Q: What is the starting design, and how does it sit?

A: It is an antibody Fv against a DUF1127 domain-containing protein from an unclassified Mesorhizobium.

Target: MLAIVREEQPAAPLRHERNPVMFDNLVSRARASMAKRRHYNRLIAEIENLSSRDLADLRADRSEMLYQIHKQIYG

Starting heavy (HC) and light (LC) chains: VH: QVHLVQSGAEVKKPGASVKVSCKASGYISADSLIHWVRQAPGQRLEWMGWILLSSGLPRYSQKFQDRVTITRDTSASTAYMELSSLRSEDTAVYYCALSRHRARTLAFTIWGQGTMVTVSS VL: DIVMTQSPDSLAVSLGERATINCKSSQNLFSSSDQKNFLAWYQQKPGQPPKLLFYWASTRASGVPDRFSGSGSGTDFTLTISSLQAEDVAVYYCHQPRTIPLTFGGGTKVEIK

Co-folded model of the target and the binder:
């Protein structure tokens, strides 16, 4: 009695990523939102670093500049 | 010595956007502002806003705030002005000009050559 | 907004004669903290960008000929060309950098009579 036993070859690695266009769109929007927040935070920090002399030289009021930057970025 | 060189003339249709560049060459101090000023044919000069080149911090005329964006690229020492939702009334020469805020004058000591933007249907 | 009003709108002057350009602001341009009038003058020739002539009302910018002078205080300012030359044919603008928005006058065109 001879039994021929053949071992199954390992399956190729599965590919789990499907519909990459939808995933890429979600990631792109998340990255854009985070970049917008980083840009806003950096500009707010720059306004806070202006001295009273700097503001006078720029003909600027700190509160007005903070308001305009928020409105420009977030509407 | 600082020179300001602007991008070339543009022809646009109503509703489009235009982006004008202003490249600064030479020494650019930390307190340098690039202003954007336009002049419609036969009209007075009209200030649109500035950008502080060292930080990228912009300031806008309230008249233009909803349609104008002023940006910079520090690696190229270039400022940009983008005007959206163009109308025929936006037909003008657009200038960039330099001031240094620590000089306390806000005087425009150096001007770009101007960029003609024509908006027509 | 500070309104800048120039007079006259145009001016014809013989060579070698005196040209006088007036500028009025709707608000006081004198800063007591800086002890300066924030008023500038620009010259613009056809097809060229403006050129700075004066800042702080009466301080001459580099390279501006002595025949030009700036004067005035508060709300009333004057640019004077003592002896008009051919190369002075241009439009002249006053400008206030005291408050945002920074605003310009309507211009005064100077021509040779």
């Amino acid at each position: 009695m001879l039994a021929i036993v053949r071992e199954e070859q390992p399956a190729a690695p599965l590919r789990h990523e499907r519909n990459p266009v939808m995933f890429d769109n979600l990631v792109s929007r998340a990255r854009a939102s985070m970049a917008k927040r980083r840009h806003y935070n950096r500009l707010i920090a720059e306004i806070e670093n202006l001295s009273s002399r700097d503001l006078a030289d720029l003909r600027a009021d700190r509160s007005e500049m903070l308001y305009q930057i928020h409105k420009q970025i977030y509407g | 010595q600082v020179h300001l060189v602007q991008s070339g003339a543009e022809v646009k249709k109503p509703g489009a956007s235009v982006k004008v560049s202003c490249k600064a060459s030479g020494y650019i101090s930390a307190d340098s502002l690039i202003h954007w000023v336009r002049q419609a044919p036969g009209q007075r000069l009209e200030w649109m806003g500035w950008i502080l080149l060292s930080s990228g911090l912009p300031r806008y005329s309230q008249k233009f705030q909803d349609r104008v964006t002023i940006t910079r690229d520090t690696s190229a020492s270039t400022a940009y002005m983008e005007l959206s939702s163009l109308r025929s009334e936006d037909t003008a020469v657009y200038y960039c000009a330099l001031s240094r805020h620590r000089a306390r004058t806000l005087a425009f000591t150096i001007w770009g050559q101007g960029t003609m933007v024509t908006v027509s249907s | 907004d500070i309104v800048m009003t120039q007079s006259p709108d145009s001016l014809a002057v013989s060579l070698g004669e005196r040209a006088t350009i007036n500028c009025k602001s709707s608000q006081n341009l004198f800063s007591s903290s800086d002890q300066k009038n924030f008023l500038a003058w620009y010259q613009q020739k056809p097809g060229q960008p403006p050129k700075l002539l004066f800042y702080w009302a009466s301080t001459r910018a580099s390279g501006v000929p002595d025949r030009f002078s700036g004067s005035g205080s508060g709300t009333d300012f004057t640019l004077t060309i003592s002896s008009l030359q051919a190369e002075d044919v241009a439009v002249y603008y006053c400008h206030q950098p005291r408050t945002i928005p920074l605003t310009f006058g309507g211009g005064t065109k100077v021509e040779i009579k």

Numbering is sequential along each chain. All structures and binding effects here are computed predictions, not measurements. HC Leu33 rests on target Leu58, and HC His101 on target Asp54, Asp57 and Leu58. HC Arg104 forms a salt bridge with target Asp57, near the like-charged Arg53.

Q: What does phenylalanine in place of HC Leu33, in CDR-H1, do?

A: It is predicted to destabilize the complex greatly. Leucine packs against target Leu58, whereas this candidate finds no reliable pose, perhaps because the ring is too bulky. The starting design remains the baseline, the best so far.

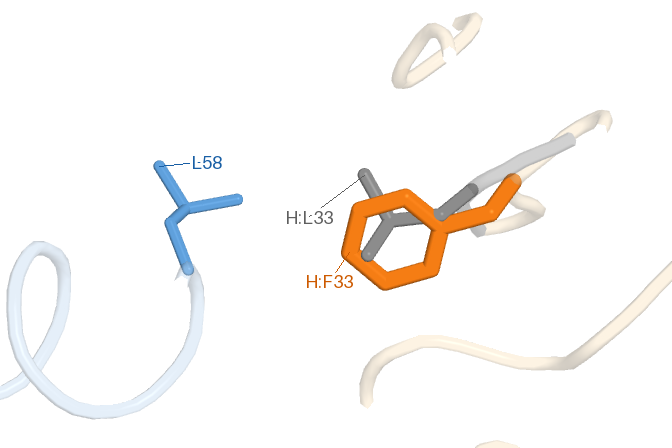
Phenylalanine in place of HC Leu33 near target Leu58, with the old side chain gray, the new orange and target residues blue. Each close-up shows one of several predicted models, with close polar atoms joined by dashes; the discussion ignores those that don't recur across predictions.

Q: And lysines in place of HC Arg102 and Arg104, in CDR-H3?

A: Predicted affinity is higher, and both enter the baseline. Position 102 still only grazes the target. Lys104 keeps the salt bridge and adds a backbone hydrogen bond to target Arg59, while framework HC Tyr60 and Thr69 gain bonds to target Gln68 and Gln72. Neither substitution can be credited alone.

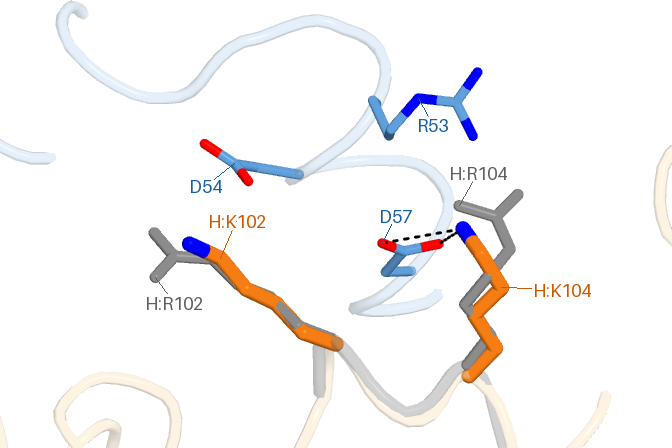
Lysines in place of HC Arg102 and Arg104, with target Arg53, Asp54 and Asp57.

Q: Asparagine in place of HC Arg59, in CDR-H2?

A: This is a predicted gain and is carried forward. Arginine's salt bridge to target Glu64, packing on Met65 and hydrogen bond to Gln68 give way to faint contact. However, HC Tyr60 and Gln65 gain hydrogen bonds to target Gln72, so the shorter residue may let its neighbours settle closer.

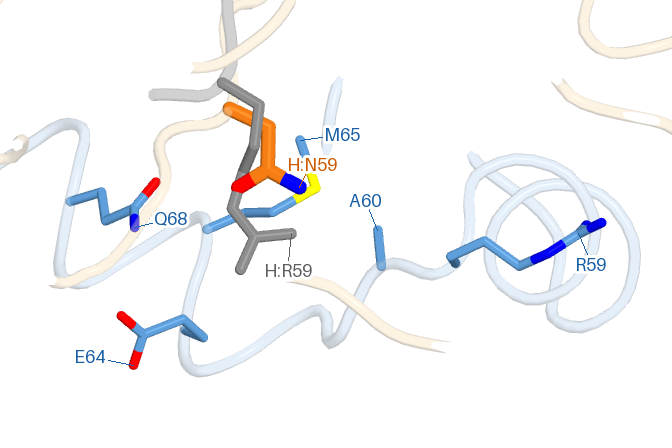
Asparagine in place of HC Arg59, with target Ala60, Glu64, Met65 and Gln68.

Q: Leucine in place of HC Trp50, in CDR-H2, with isoleucine in place of HC Leu106, in CDR-H3?

A: The pair is predicted to bind far worse. Tryptophan covers target Leu58 and Met65, but leucine scarcely reaches Leu58, and HC Tyr60 loses its hold on target Gln68 despite new bonds elsewhere. Position 106 still packs on target Arg59, so losing the broad ring is the likelier, though unproven, cause.

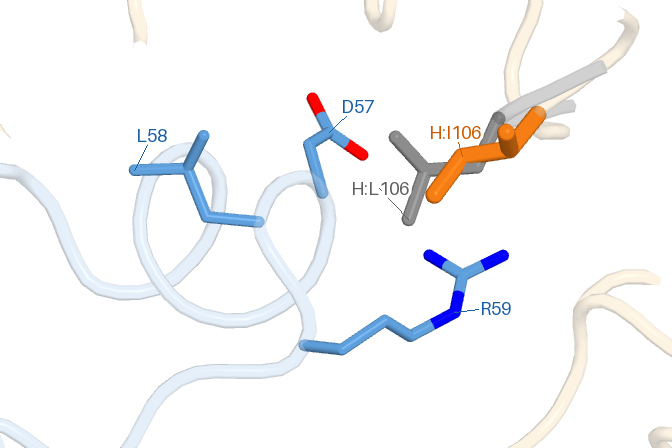
Isoleucine in place of HC Leu106, with target Asp57, Leu58 and Arg59.

Q: Proline in place of HC Leu57, in CDR-H2?

A: It is predicted to weaken binding. Leucine lies on a hydrophobic patch of target Leu43, Ile47 and Met65. Proline, short and rigid, probably cannot cover it, and meets target Arg59 in a different pose.

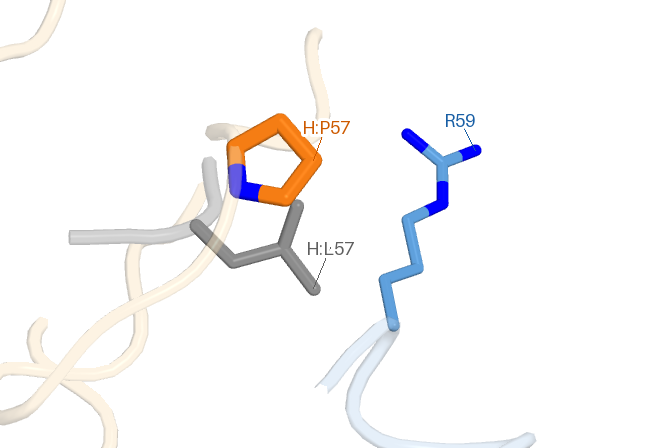
Proline in place of HC Leu57 near target Arg59, with the old binder laid onto the new pose.

Q: Isoleucine in place of HC Thr105, in CDR-H3, plus glycine in place of LC Asp34, in CDR-L1?

A: Predicted affinity is lower. Threonine only brushes target Arg59, while aspartate pairs with target Arg53, and neither replacement keeps steady contact. HC Lys104 and LC Pro97 also lose their backbone bonds to Arg59. The missing salt bridge may matter, but the two effects cannot be separated.

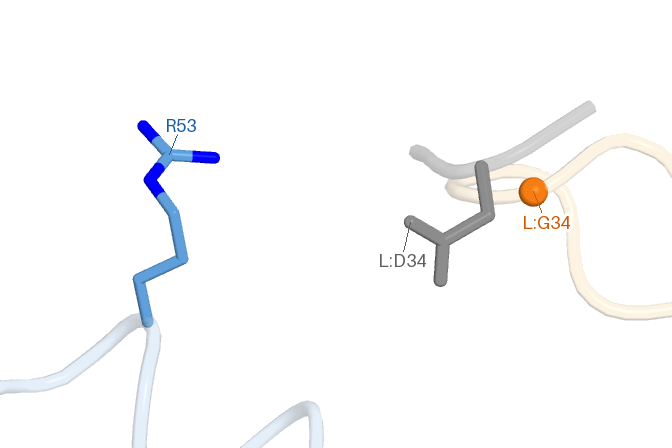
Glycine in place of LC Asp34, with target Arg53.

Q: What about arginine back in place of HC Lys104?

A: Predicted affinity is about the same, so lysine stays. Arginine keeps the backbone bond to target Arg59 and packs on Arg53, but lacks the salt bridge to Asp57, which therefore seems dispensable.

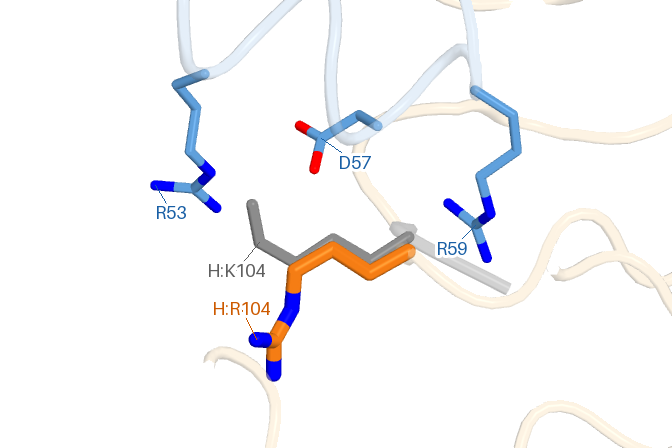
Arginine in place of HC Lys104, with target Arg53, Asp57 and Arg59.

Q: Leucine in place of LC Pro97, in CDR-L3?

A: No real change is predicted, and the baseline stands. Both residues bond to target Arg59 through the backbone, which plausibly makes the side chain secondary. HC Lys104 trades its own Arg59 bond for packing on target Asp57.

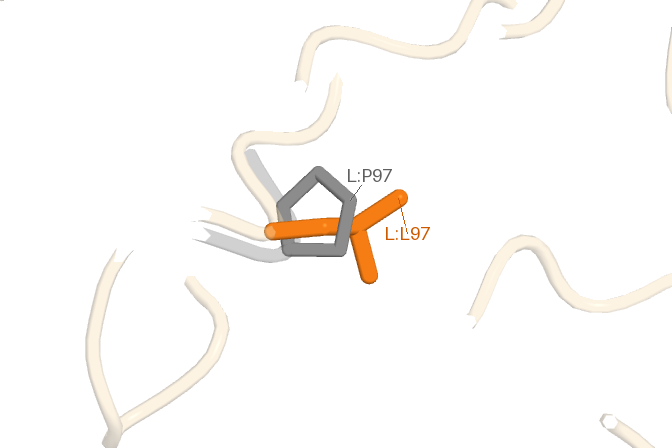
Leucine in place of LC Pro97, with no target residue close enough to draw.

Q: Tyrosine in place of HC Asn59?

A: This is predicted to strengthen binding and joins the baseline. Where asparagine hardly makes contact, the ring packs on target Ala60, Glu64 and Met65, and tyrosine hydrogen-bonds to the backbone of Asp61. That apparently outweighs losing two backbone bonds to target Gln72 and the contact of HC Trp50 with Met65.

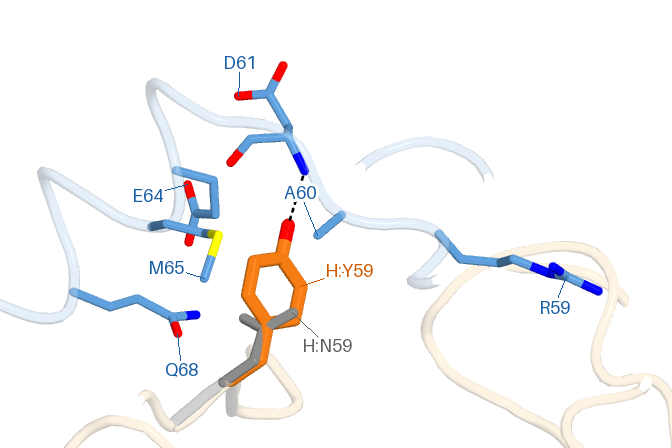
Tyrosine in place of HC Asn59, with target Ala60, Asp61, Glu64 and Met65.

Q: Glutamate in place of HC Trp50?

A: The result is a predicted loss. Packing on target Leu58 gives way to a salt bridge with target Arg59 in an altered pose. A charge pair seems a poor exchange for hydrophobic cover.

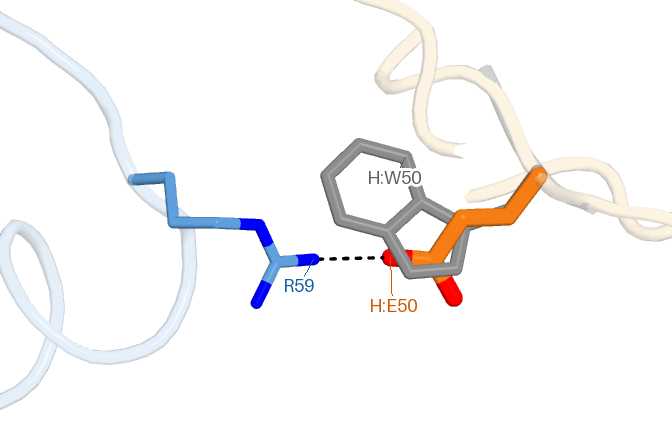
Glutamate in place of HC Trp50 near target Arg59, with the old binder laid onto the new pose.

Q: Glutamate in place of HC Lys102?

A: Predicted binding holds level, and lysine is kept. Lysine skims target Asp54 and glutamate skims Asp57, probably too lightly for charge to count. HC His101 loses its packing, while HC Ala103 and Lys104 gain contacts.

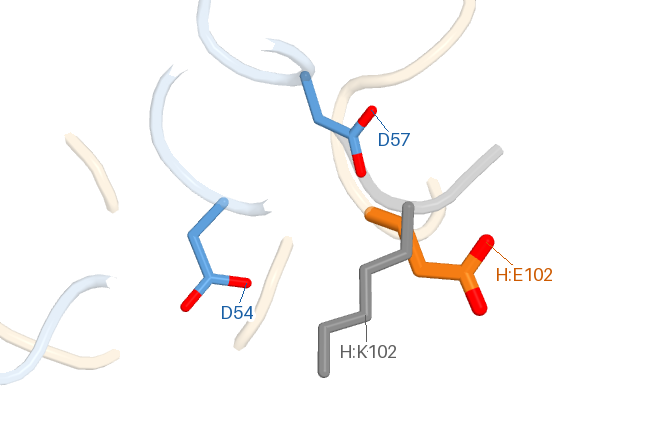
Glutamate in place of HC Lys102, with target Asp54 and Asp57.

Q: Leucine in place of HC Trp50, now with phenylalanine in place of HC Gly56, also in CDR-H2?

A: Predicted affinity is much lower. Tryptophan rests on target Leu58 and glycine just reaches Leu43, but this candidate has no dependable pose. Either substitution could be responsible, although every candidate lacking Trp50 is predicted to bind worse.

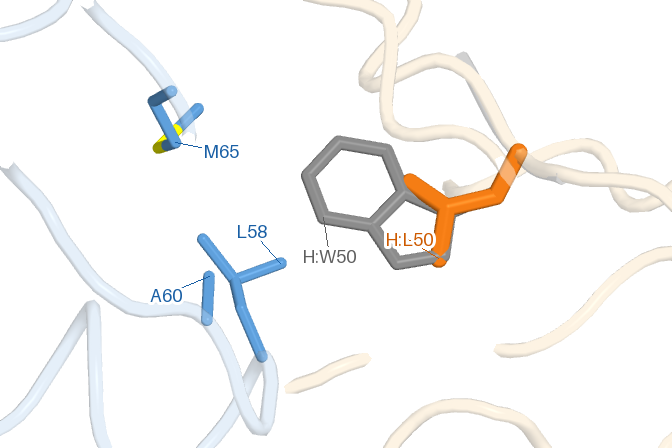
Leucine in place of HC Trp50, laid onto the earlier pose, with target Leu58, Ala60 and Met65.

Q: Arginine in place of HC Leu33?

A: It is predicted to weaken binding sharply. Arginine still packs on target Leu58, but HC Lys104, LC Phe38 and LC Pro97 all lose contacts with target Arg59. Like phenylalanine, it may be too large here.

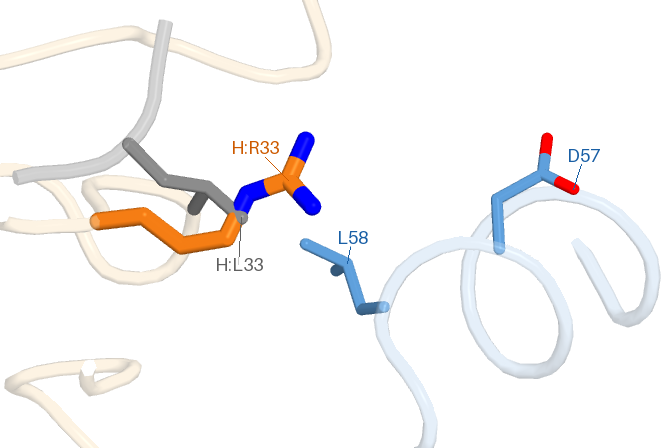
Arginine in place of HC Leu33, with target Asp57 and Leu58.

Q: Proline in place of HC Leu106?

A: The candidate is predicted to bind about equally well and is not adopted. Leucine's packing on target Arg59 disappears, as do the bonds from HC Lys104 to target Asp57 and Arg59. The contacts do not explain this tolerance.

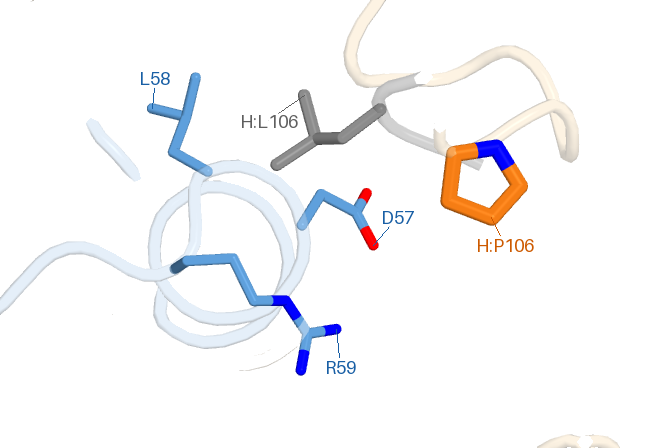
Proline in place of HC Leu106, with target Asp57, Leu58 and Arg59.

Q: Threonine in place of LC Ile100, in CDR-L3?

A: There is no clear predicted gain or loss, so isoleucine remains. Both pack on target Arg59, and threonine's added hydrogen bond to its backbone may merely replace one to water.

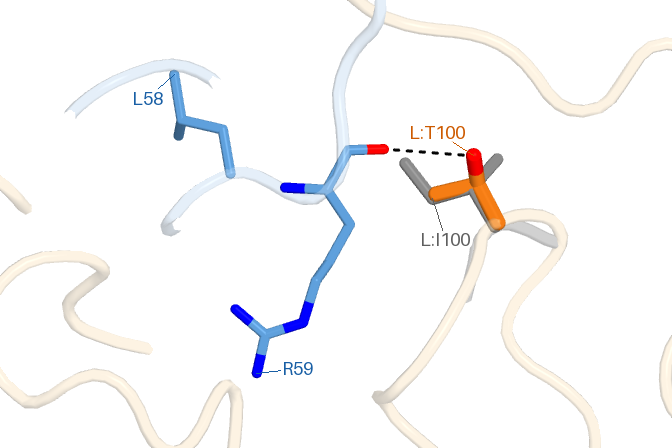
Threonine in place of LC Ile100, with target Leu58 and Arg59.

Q: Which design is best overall?

A: The one carrying HC Tyr59, Lys102 and Lys104. It has a confidently modelled interface and is predicted to bind far better than the start.

Final sequences: VH: QVHLVQSGAEVKKPGASVKVSCKASGYISADSLIHWVRQAPGQRLEWMGWILLSSGLPYYSQKFQDRVTITRDTSASTAYMELSSLRSEDTAVYYCALSRHKAKTLAFTIWGQGTMVTVSS VL: DIVMTQSPDSLAVSLGERATINCKSSQNLFSSSDQKNFLAWYQQKPGQPPKLLFYWASTRASGVPDRFSGSGSGTDFTLTISSLQAEDVAVYYCHQPRTIPLTFGGGTKVEIK

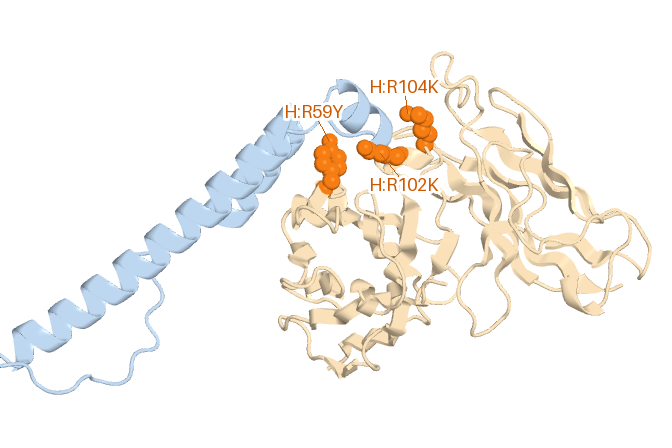
The final complex, with the target pale blue, the binder pale orange and substituted side chains as orange spheres.

Q: What does this target want from a binder?

A: The predictions favor hydrophobic cover: HC Leu33 and Trp50 on target Leu58, and HC Leu57 on target Leu43, Ile47 and Met65. At HC position 59, tyrosine, offering both a ring and a hydrogen bond, does best of the residues tried. Framework HC Tyr60 holds target Gln68 and Gln72, and both chains surround target Arg59, partly through backbone bonds.

HC positions 102, 104 and 106 and LC positions 97 and 100 each tolerate the alternative tried. The predictions argue against enlarging HC Leu33, replacing HC Trp50, putting proline at HC position 57 and, less certainly, removing LC Asp34.